# Designing a minibinder against a C_GCAxxG_C_C family protein

A cysteine flanked by two prolines marked the site on this target, a bacterial protein of the C_GCAxxG_C_C family. It sat where a loop of valines and prolines entered a helix.

Target sequence: MTDRVQTAVALRGEKGYNCAQAVLAAYADLFGLDEPTALKIAEGFGTGMGGMGETCGALTAAYMLVGLMNATGSPDKAVRADTYKKVRELTRAFKNETGATLCRELKGEGGRPVVPCPVCIATAARLFEETMNRAGKAAKIKSID

Starting binder, 63 residues: QKKFKLKNGEIMTASEIVVEISEHGLYPKDRPNFKPFDDDYDDSPEYQELLAEEYEKWLEKKQ

Backbone model:
């Protein structure tokens, strides 16, 4: 589990991927998403969405991964509600650990303590893995019934 | 990827150290030469060494 988290961090530091690319690419193959396509999809989310300092790119990549894991590929209101629940829980956990969700705040706007980008990557990736593991346990319980 | 030999003899990569730092909230709050939106500094060898030092300090306190 932690070796994909390490991969996400290394993709940023060694291959020059932005935060969103690093997180998405580290898990893309689990969902049949090729790496070049993952890089294209995530490109615009770096540095808080096109450099605007909005939502952390690592965190938005985690949202994309929750969608890849949980959604069916067709509109489904019940599945969407469950997906949104997972996103909210992941976001709450990320904010509890880092103190913020916005890239500009994580980078120290307003005199806040800085959370380095590699740490945000590691945190978002780990929280996605925890989300995926909980979903796998829930599926196993359901299949017994 | 750069490897760090810790005082306890353990060898870790920068990414391994970052994972531990993130899990325990150990990143330094006061970064030398900090500039907002300076992503290159966060990836720099200087900062990686600071993270390794923070992790070693945490390990020593655990003993």
């Amino acid at each position: 589990m932690t070796d994909r988290v390490q991969t996400a961090v290394a993709l940023r530091g060694e291959k020059g991927y932005n935060c969103a690319q690093a997180v998405l690419a580290a898990y893309a193959d689990l969902f049949g998403l090729d790496e070049p396509t993952a890089l294209k999809i995530a490109e615009g989310f770096g540095t808080g969405m096109g450099g605007m300092g909005e939502t952390c790119g690592a965190l938005t990549a985690a949202y994309m991964l929750v969608g890849l894991m949980n959604a069916t590929g067709s509109p489904d209101k019940a599945v969407r509600a469950d997906t949104y629940k997972k996103v909210r829980e992941l976001t709450r956990a990320f904010k509890n650990e880092t103190g913020a969700t916005l890239c500009r705040e994580l980078k120290g706007e307003g005199g806040r303590p800085v959370v380095p980008c590699p740490v945000c990557i590691a945190t978002a990736a780990r929280l996605f893995e925890e989300t995926m593991n909980r979903a796998g346990k829930a599926a196993k319980i359901k299949s017994i019934d | 990827q750069k490897k760090f030999k810790l005082k306890n003899g353990e060898i870790m990569t920068a990414s391994e150290i970052v994972v531990e730092i993130s899990e325990h909230g150990l990143y330094p709050k006061d970064r030398p030469n900090f500039k907002p939106f300076d992503d290159d500094y966060d990836d720099s060898p200087e900062y990686q060494e600071l993270l390794a030092e923070e992790y070693e300090k945490w390990l020593e306190k655990k003993q």

All structures and binding effects described here were computed, and none were measured. Each variant was built from the best design so far, called the current lead, and compared with it.

## 1. Position 23

The first edit was E to D at position 23, in the binder's first helix. The starting design had no reliable pose, so E23 had no identifiable partners.

Shortening this acidic side chain was predicted to impair binding. The pose stayed uncertain, leaving no contacts to explain why, and the start remained the current lead.

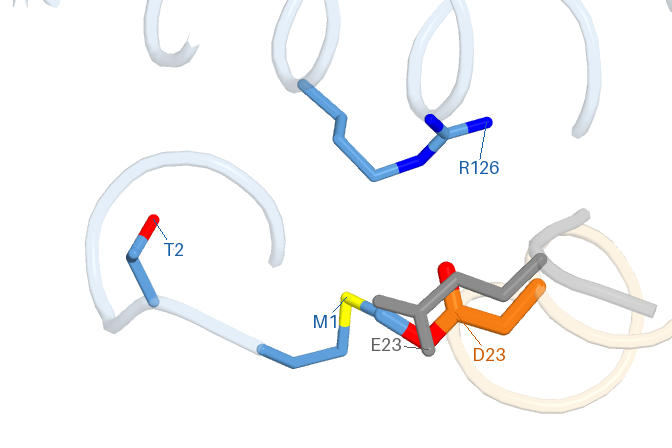
E to D at position 23 near target M1, T2 and R126, with the old side chain gray, the new one orange and target residues blue. Dashes in these pictures mark polar contacts in a single prediction; a bond that most other predictions lack is treated as absent in the text.

## 2. Position 15

In the same helix, S to Y at position 15 replaced a small polar residue, also without assignable contacts, with an aromatic one.

Predicted binding was essentially unchanged. The added ring did not settle the binder's placement, and the edit was not kept.

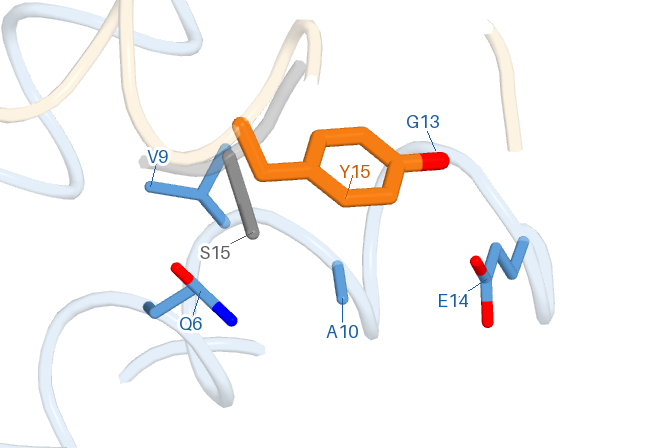
S to Y at position 15, with target Q6, V9, A10, G13 and E14.

## 3. Position 42

The edit D to W at position 42 fell in the second helix, where the aspartate's surroundings were still undefined.

This variant was predicted to improve binding and became the current lead. A credible pose appeared, with W42 against target V114, P116, C117 and P118. The broad indole ring probably anchored the binder by covering a nonpolar patch that offered little to a carboxylate.

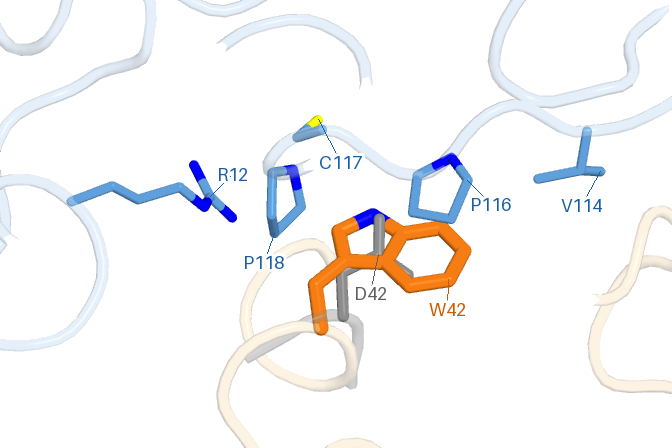
D to W at position 42, with target R12, V114, P116, C117 and P118.

## 4. Position 25

Next came G to R at position 25, in the loop after the first helix. The glycine had made no consistent contact with the target.

Binding was predicted to improve, and the edit was carried forward. R25 lay against target E97 and hydrogen-bonded to its backbone. A long polar side chain apparently reached a partner that glycine could not.

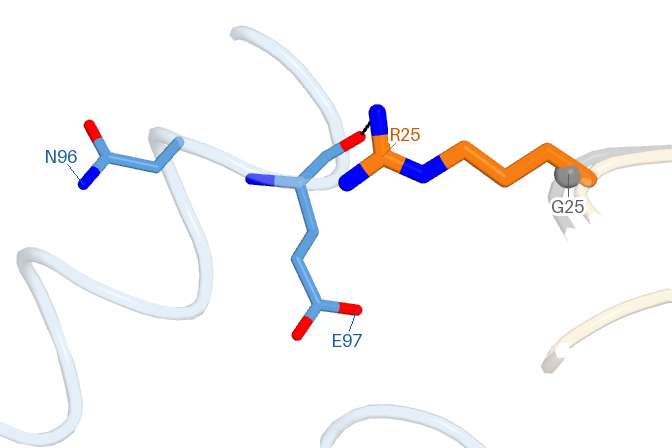
G to R at position 25, with target N96 and E97.

## 5. Position 43

D to N at position 43 removed a charge from the second helix. The aspartate had formed a salt bridge with target R12.

The edit was predicted to impair binding severely and was dropped. N43 rested on target G13, while binder D39 took over the salt bridge. Binder K29 and R31 lost their contacts with target V114, so the cost may have come from a wider shift of the interface.

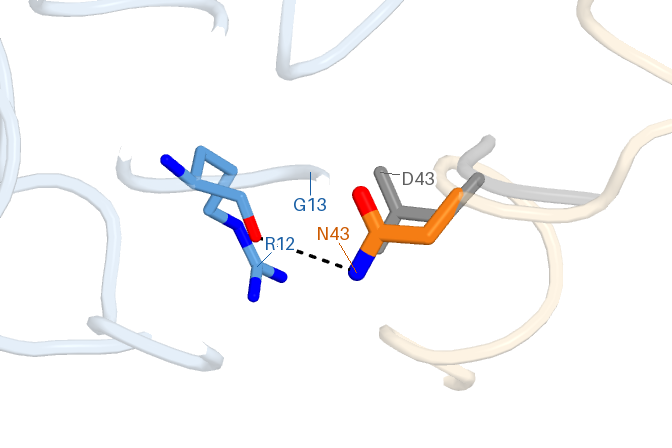
D to N at position 43, with target R12 and G13.

## 6. Position 25

With R to Y at position 25, an aromatic ring replaced the arginine that bonded to the backbone of target E97.

Predicted binding deteriorated sharply, and the current lead stood. No dependable pose remained. A rigid ring may have been unable to reproduce the flexible arginine's polar contact.

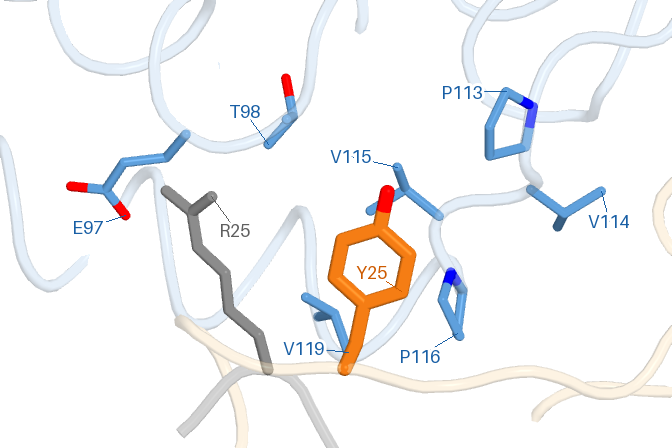
R to Y at position 25, with target E97, T98, P113, V114, V115, P116 and V119.

## 7. Positions 23, 25 and 43

This variant combined E to K at position 23, R to Q at position 25 and D to N at position 43. Beforehand, E23 grazed target R126, R25 bonded to the backbone of target E97, and D43 paired with target R12.

Together the edits were predicted to improve binding, and all three entered the current lead. K23 packed against target R126, Q25 hydrogen-bonded to target E97, and N43 only brushed the target, with binder D39 bridging to R12 instead. No single edit could be credited. N43 had been costly alone, a reminder that an edit's effect can depend on its neighbors.

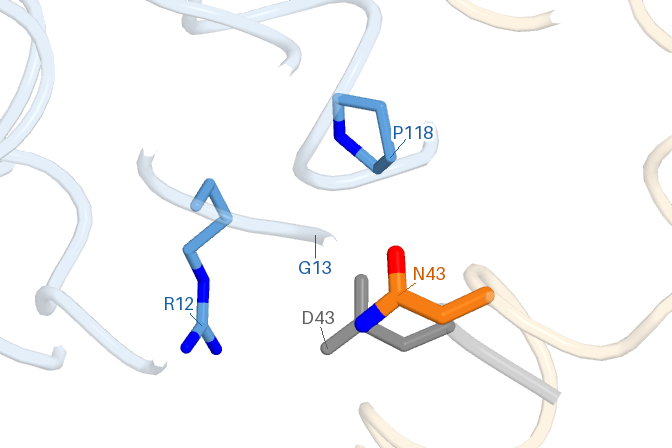
D to N at position 43, with target R12, G13 and P118.

## 8. Positions 19, 23 and 28

The edits were V to I at position 19, K to E at position 23 and P to Y at position 28. In the first helix, V19 touched target V5 and Q6, and K23 touched target R126. The loop residue P28 lightly met target V114.

The combination was predicted to impair binding greatly and was discarded. The binder no longer had a well-defined placement. Added bulk, reversed charge and loss of proline's rigidity were all possible causes.

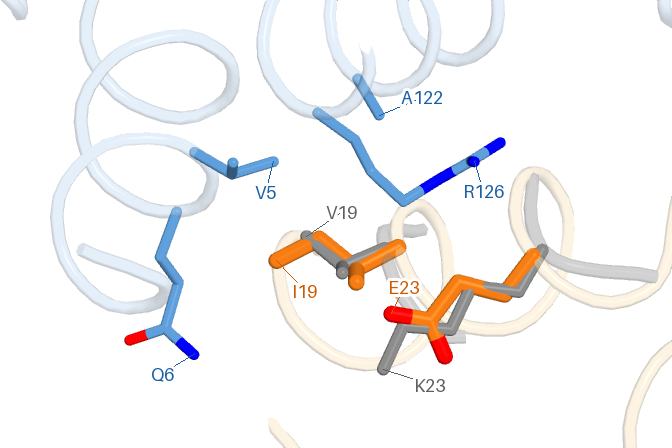
V to I at position 19 and K to E at position 23, with target V5, Q6, A122 and R126.

## 9. Position 28

P to M at position 28 changed only the loop proline, with its marginal contact to target V114.

A large loss of binding was predicted, so the proline stayed. M28 found no steady partner, binder K29 lost its backbone hydrogen bond with target V114, and binder W42 lost contact with that valine too. The proline probably mattered by shaping the loop.

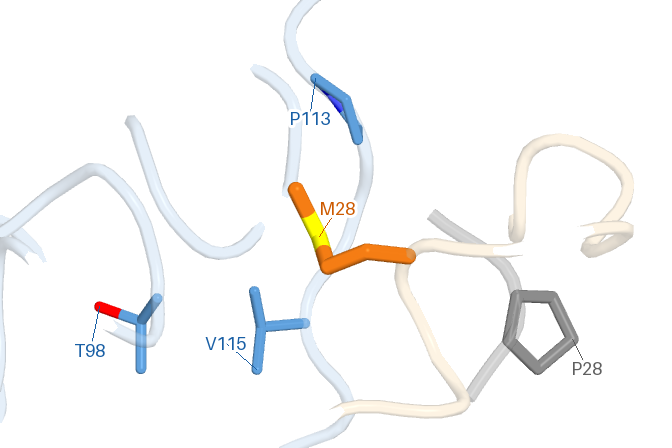
P to M at position 28, with the old binder laid onto the new pose beside target T98, P113 and V115.

## 10. Positions 29 and 39

K to L at position 29 was paired with D to P at position 39. The loop residue K29 touched target P113 and shared a backbone hydrogen bond with target V114. D39, in the second helix, formed the salt bridge with target R12.

This pair was predicted to impair binding heavily, and neither edit was kept. The pose became unreliable. Proline removed the charge and may have distorted the helix, though the leucine could also have contributed.

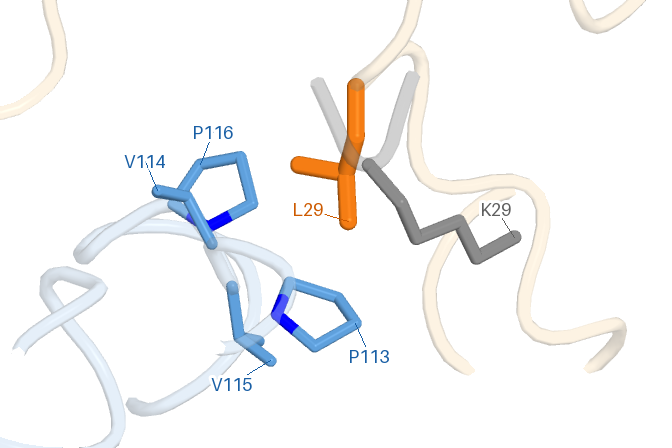
K to L at position 29, with target P113, V114, V115 and P116.

## 11. Positions 39 and 47

Two conservative edits followed, D to E at position 39 and Y to F at position 47. D39 paired with target R12, while Y47, in the third helix, lay on target P116.

The variant was predicted to improve binding and took over as the current lead. E39 hydrogen-bonded to target R12 through its own backbone, without the salt bridge, and F47 stayed on target P116. Binder Q1 gained a hydrogen bond to target E14 and binder F34 met target V114, although K29 lost its backbone bond. The gain may have reflected this overall resettling, and could not be assigned to either edit.

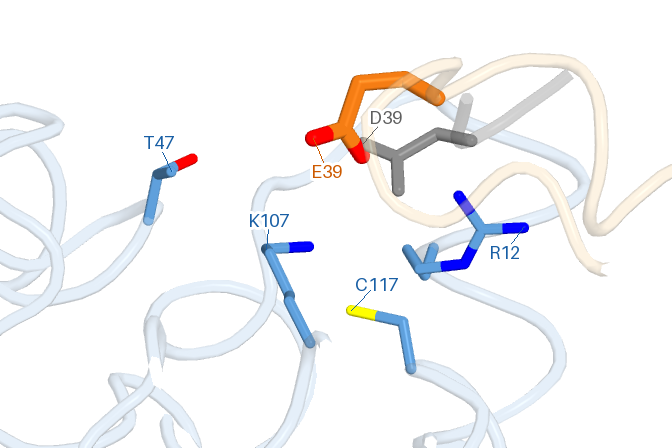
D to E at position 39, with target R12, T47, K107 and C117.

## 12. Position 29

K to T at position 29 put a short, branched side chain in place of the lysine resting on target P113.

Binding was predicted to suffer greatly, and lysine was retained. T29 still touched target P113, so the local contact did not explain the result. Binder Q25 lost its hydrogen bond to target E97, suggesting that the loop had shifted.

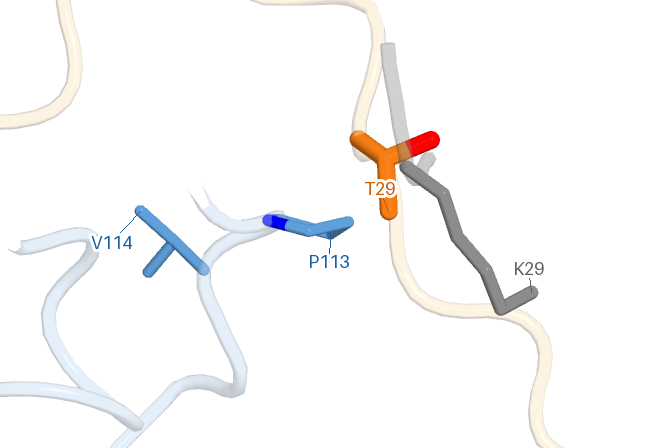
K to T at position 29, with target P113 and V114.

## 13. Position 25

Q to R at position 25 restored an earlier residue. The glutamine both packed against target E97 and hydrogen-bonded to it.

The reversal was predicted to impair binding sharply and was set aside. R25 touched target E97 without a hydrogen bond, and binder Y27 lost contact with target P116. Arginine had outperformed glycine earlier, but here glutamine seemed to fit better, despite arginine's complementary charge.

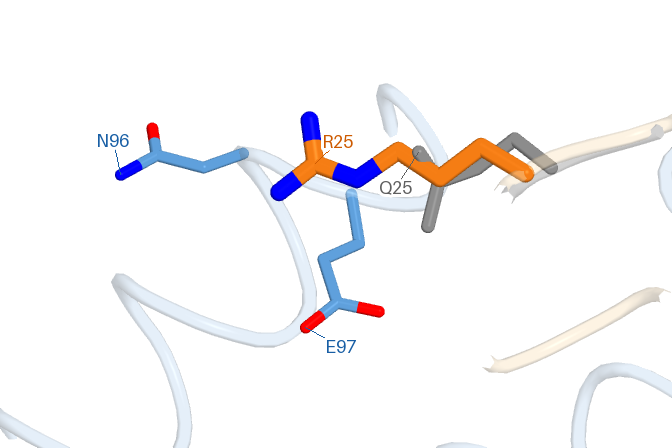
Q to R at position 25, with target N96 and E97.

## 14. Positions 15 and 18

S to M at position 15 and V to L at position 18 enlarged two residues of the first helix. S15 touched target V9, while V18 nestled among target V9, P118 and V119.

Predicted binding fell steeply, leaving the current lead in place. M15 reached target Q6, V9 and A10, but L18 no longer met target V119, and binder E16 and V19 lost target Q6. The added bulk may have displaced the helix, with either edit possibly responsible.

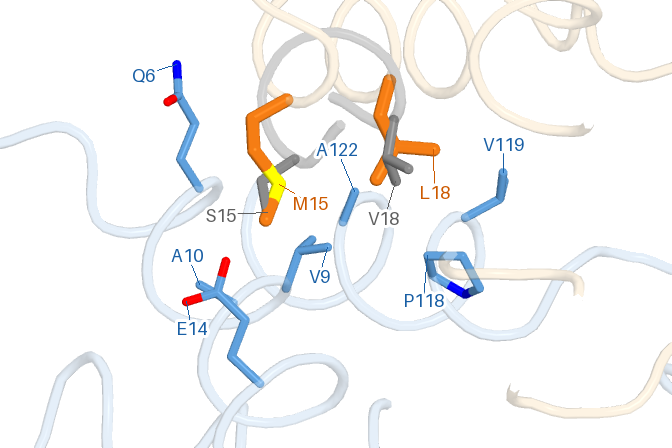
S to M at position 15 and V to L at position 18, with target Q6, V9, A10, E14, P118, V119 and A122.

## 15. Position 34

F to Y at position 34 added a hydroxyl to a loop residue lying across target V114 and P116.

This edit was predicted to impair binding and was not adopted. Y34 kept target V114 but lost P116, and binder N43 lost a hydrogen bond to the backbone of target G13. The hydroxyl was probably a poor match for the nonpolar surface.

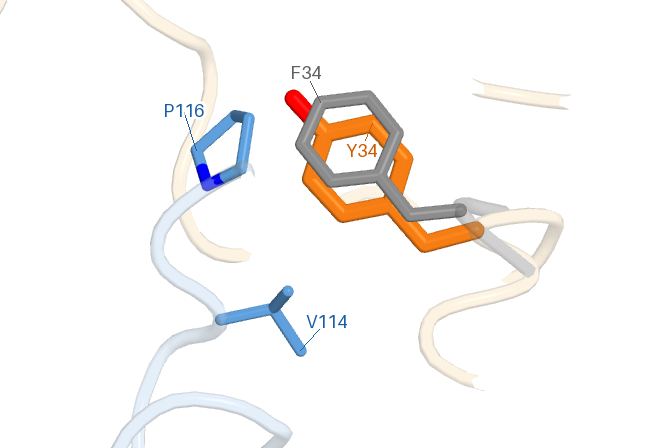
F to Y at position 34, with target V114 and P116.

## 16. Positions 18 and 34

V to A at position 18 accompanied F to Y at position 34. V18 had packed against target V9, P118 and V119, and F34 against target V114 and P116.

The pair was predicted to impair binding severely and was rejected. A18 only skimmed the valine's former partners, and Y34 again lost target P116. Because the tyrosine alone had cost less, alanine probably added harm by leaving a hydrophobic space underfilled.

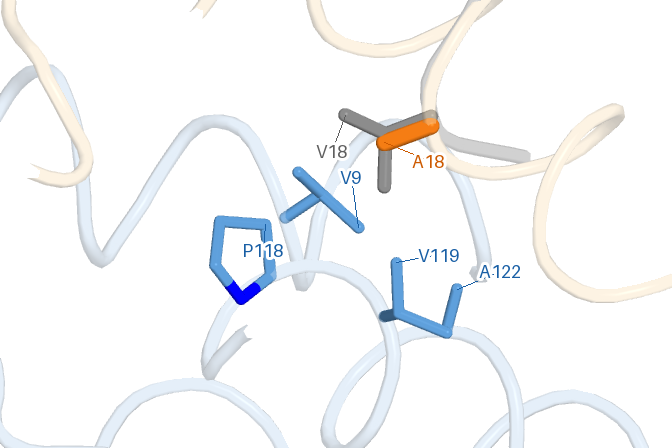
V to A at position 18, with target V9, P118, V119 and A122.

## What the target wanted

Variant 11 was the best design overall, with a confidently modelled interface and far better predicted binding than the start. It carried K23, Q25, E39, W42, N43 and F47.

Final sequence: QKKFKLKNGEIMTASEIVVEISKHQLYPKDRPNFKPFDEDYWNSPEFQELLAEEYEKWLEKKQ

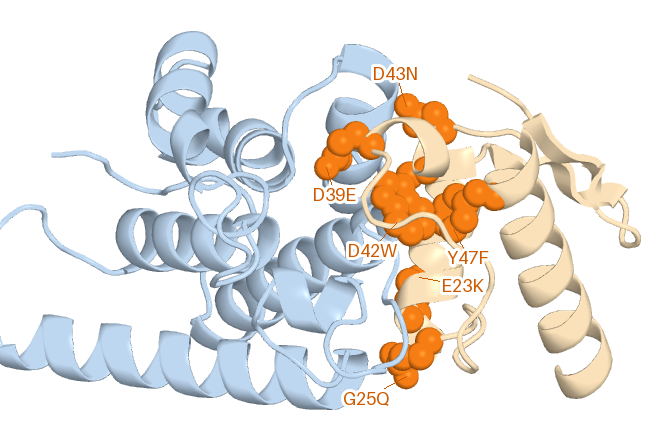
The final complex, with the target pale blue, the binder pale orange and side chains that differ from the start as orange spheres.

The predictions favored nonpolar cover for the target's stretch from V114 to V119. Tryptophan at binder position 42 was the clearest contributor, joined by aromatic rings at 27, 34 and 47. Valine suited binder position 18, between target V9, P118 and V119.

Around this core, the predictions favored hydrogen-bonding partners: binder Q25 for target E97, and binder N43 and the backbone of E39 for target R12, although N43 was tolerated only alongside other edits. They also favored keeping binder P28 and K29 beside the target's loop.

The predictions argued against tyrosine at binder positions 25 and 34, alanine at 18, and extra bulk at 15 and 18 together. Proline at 39 was also suspect, though never tested alone.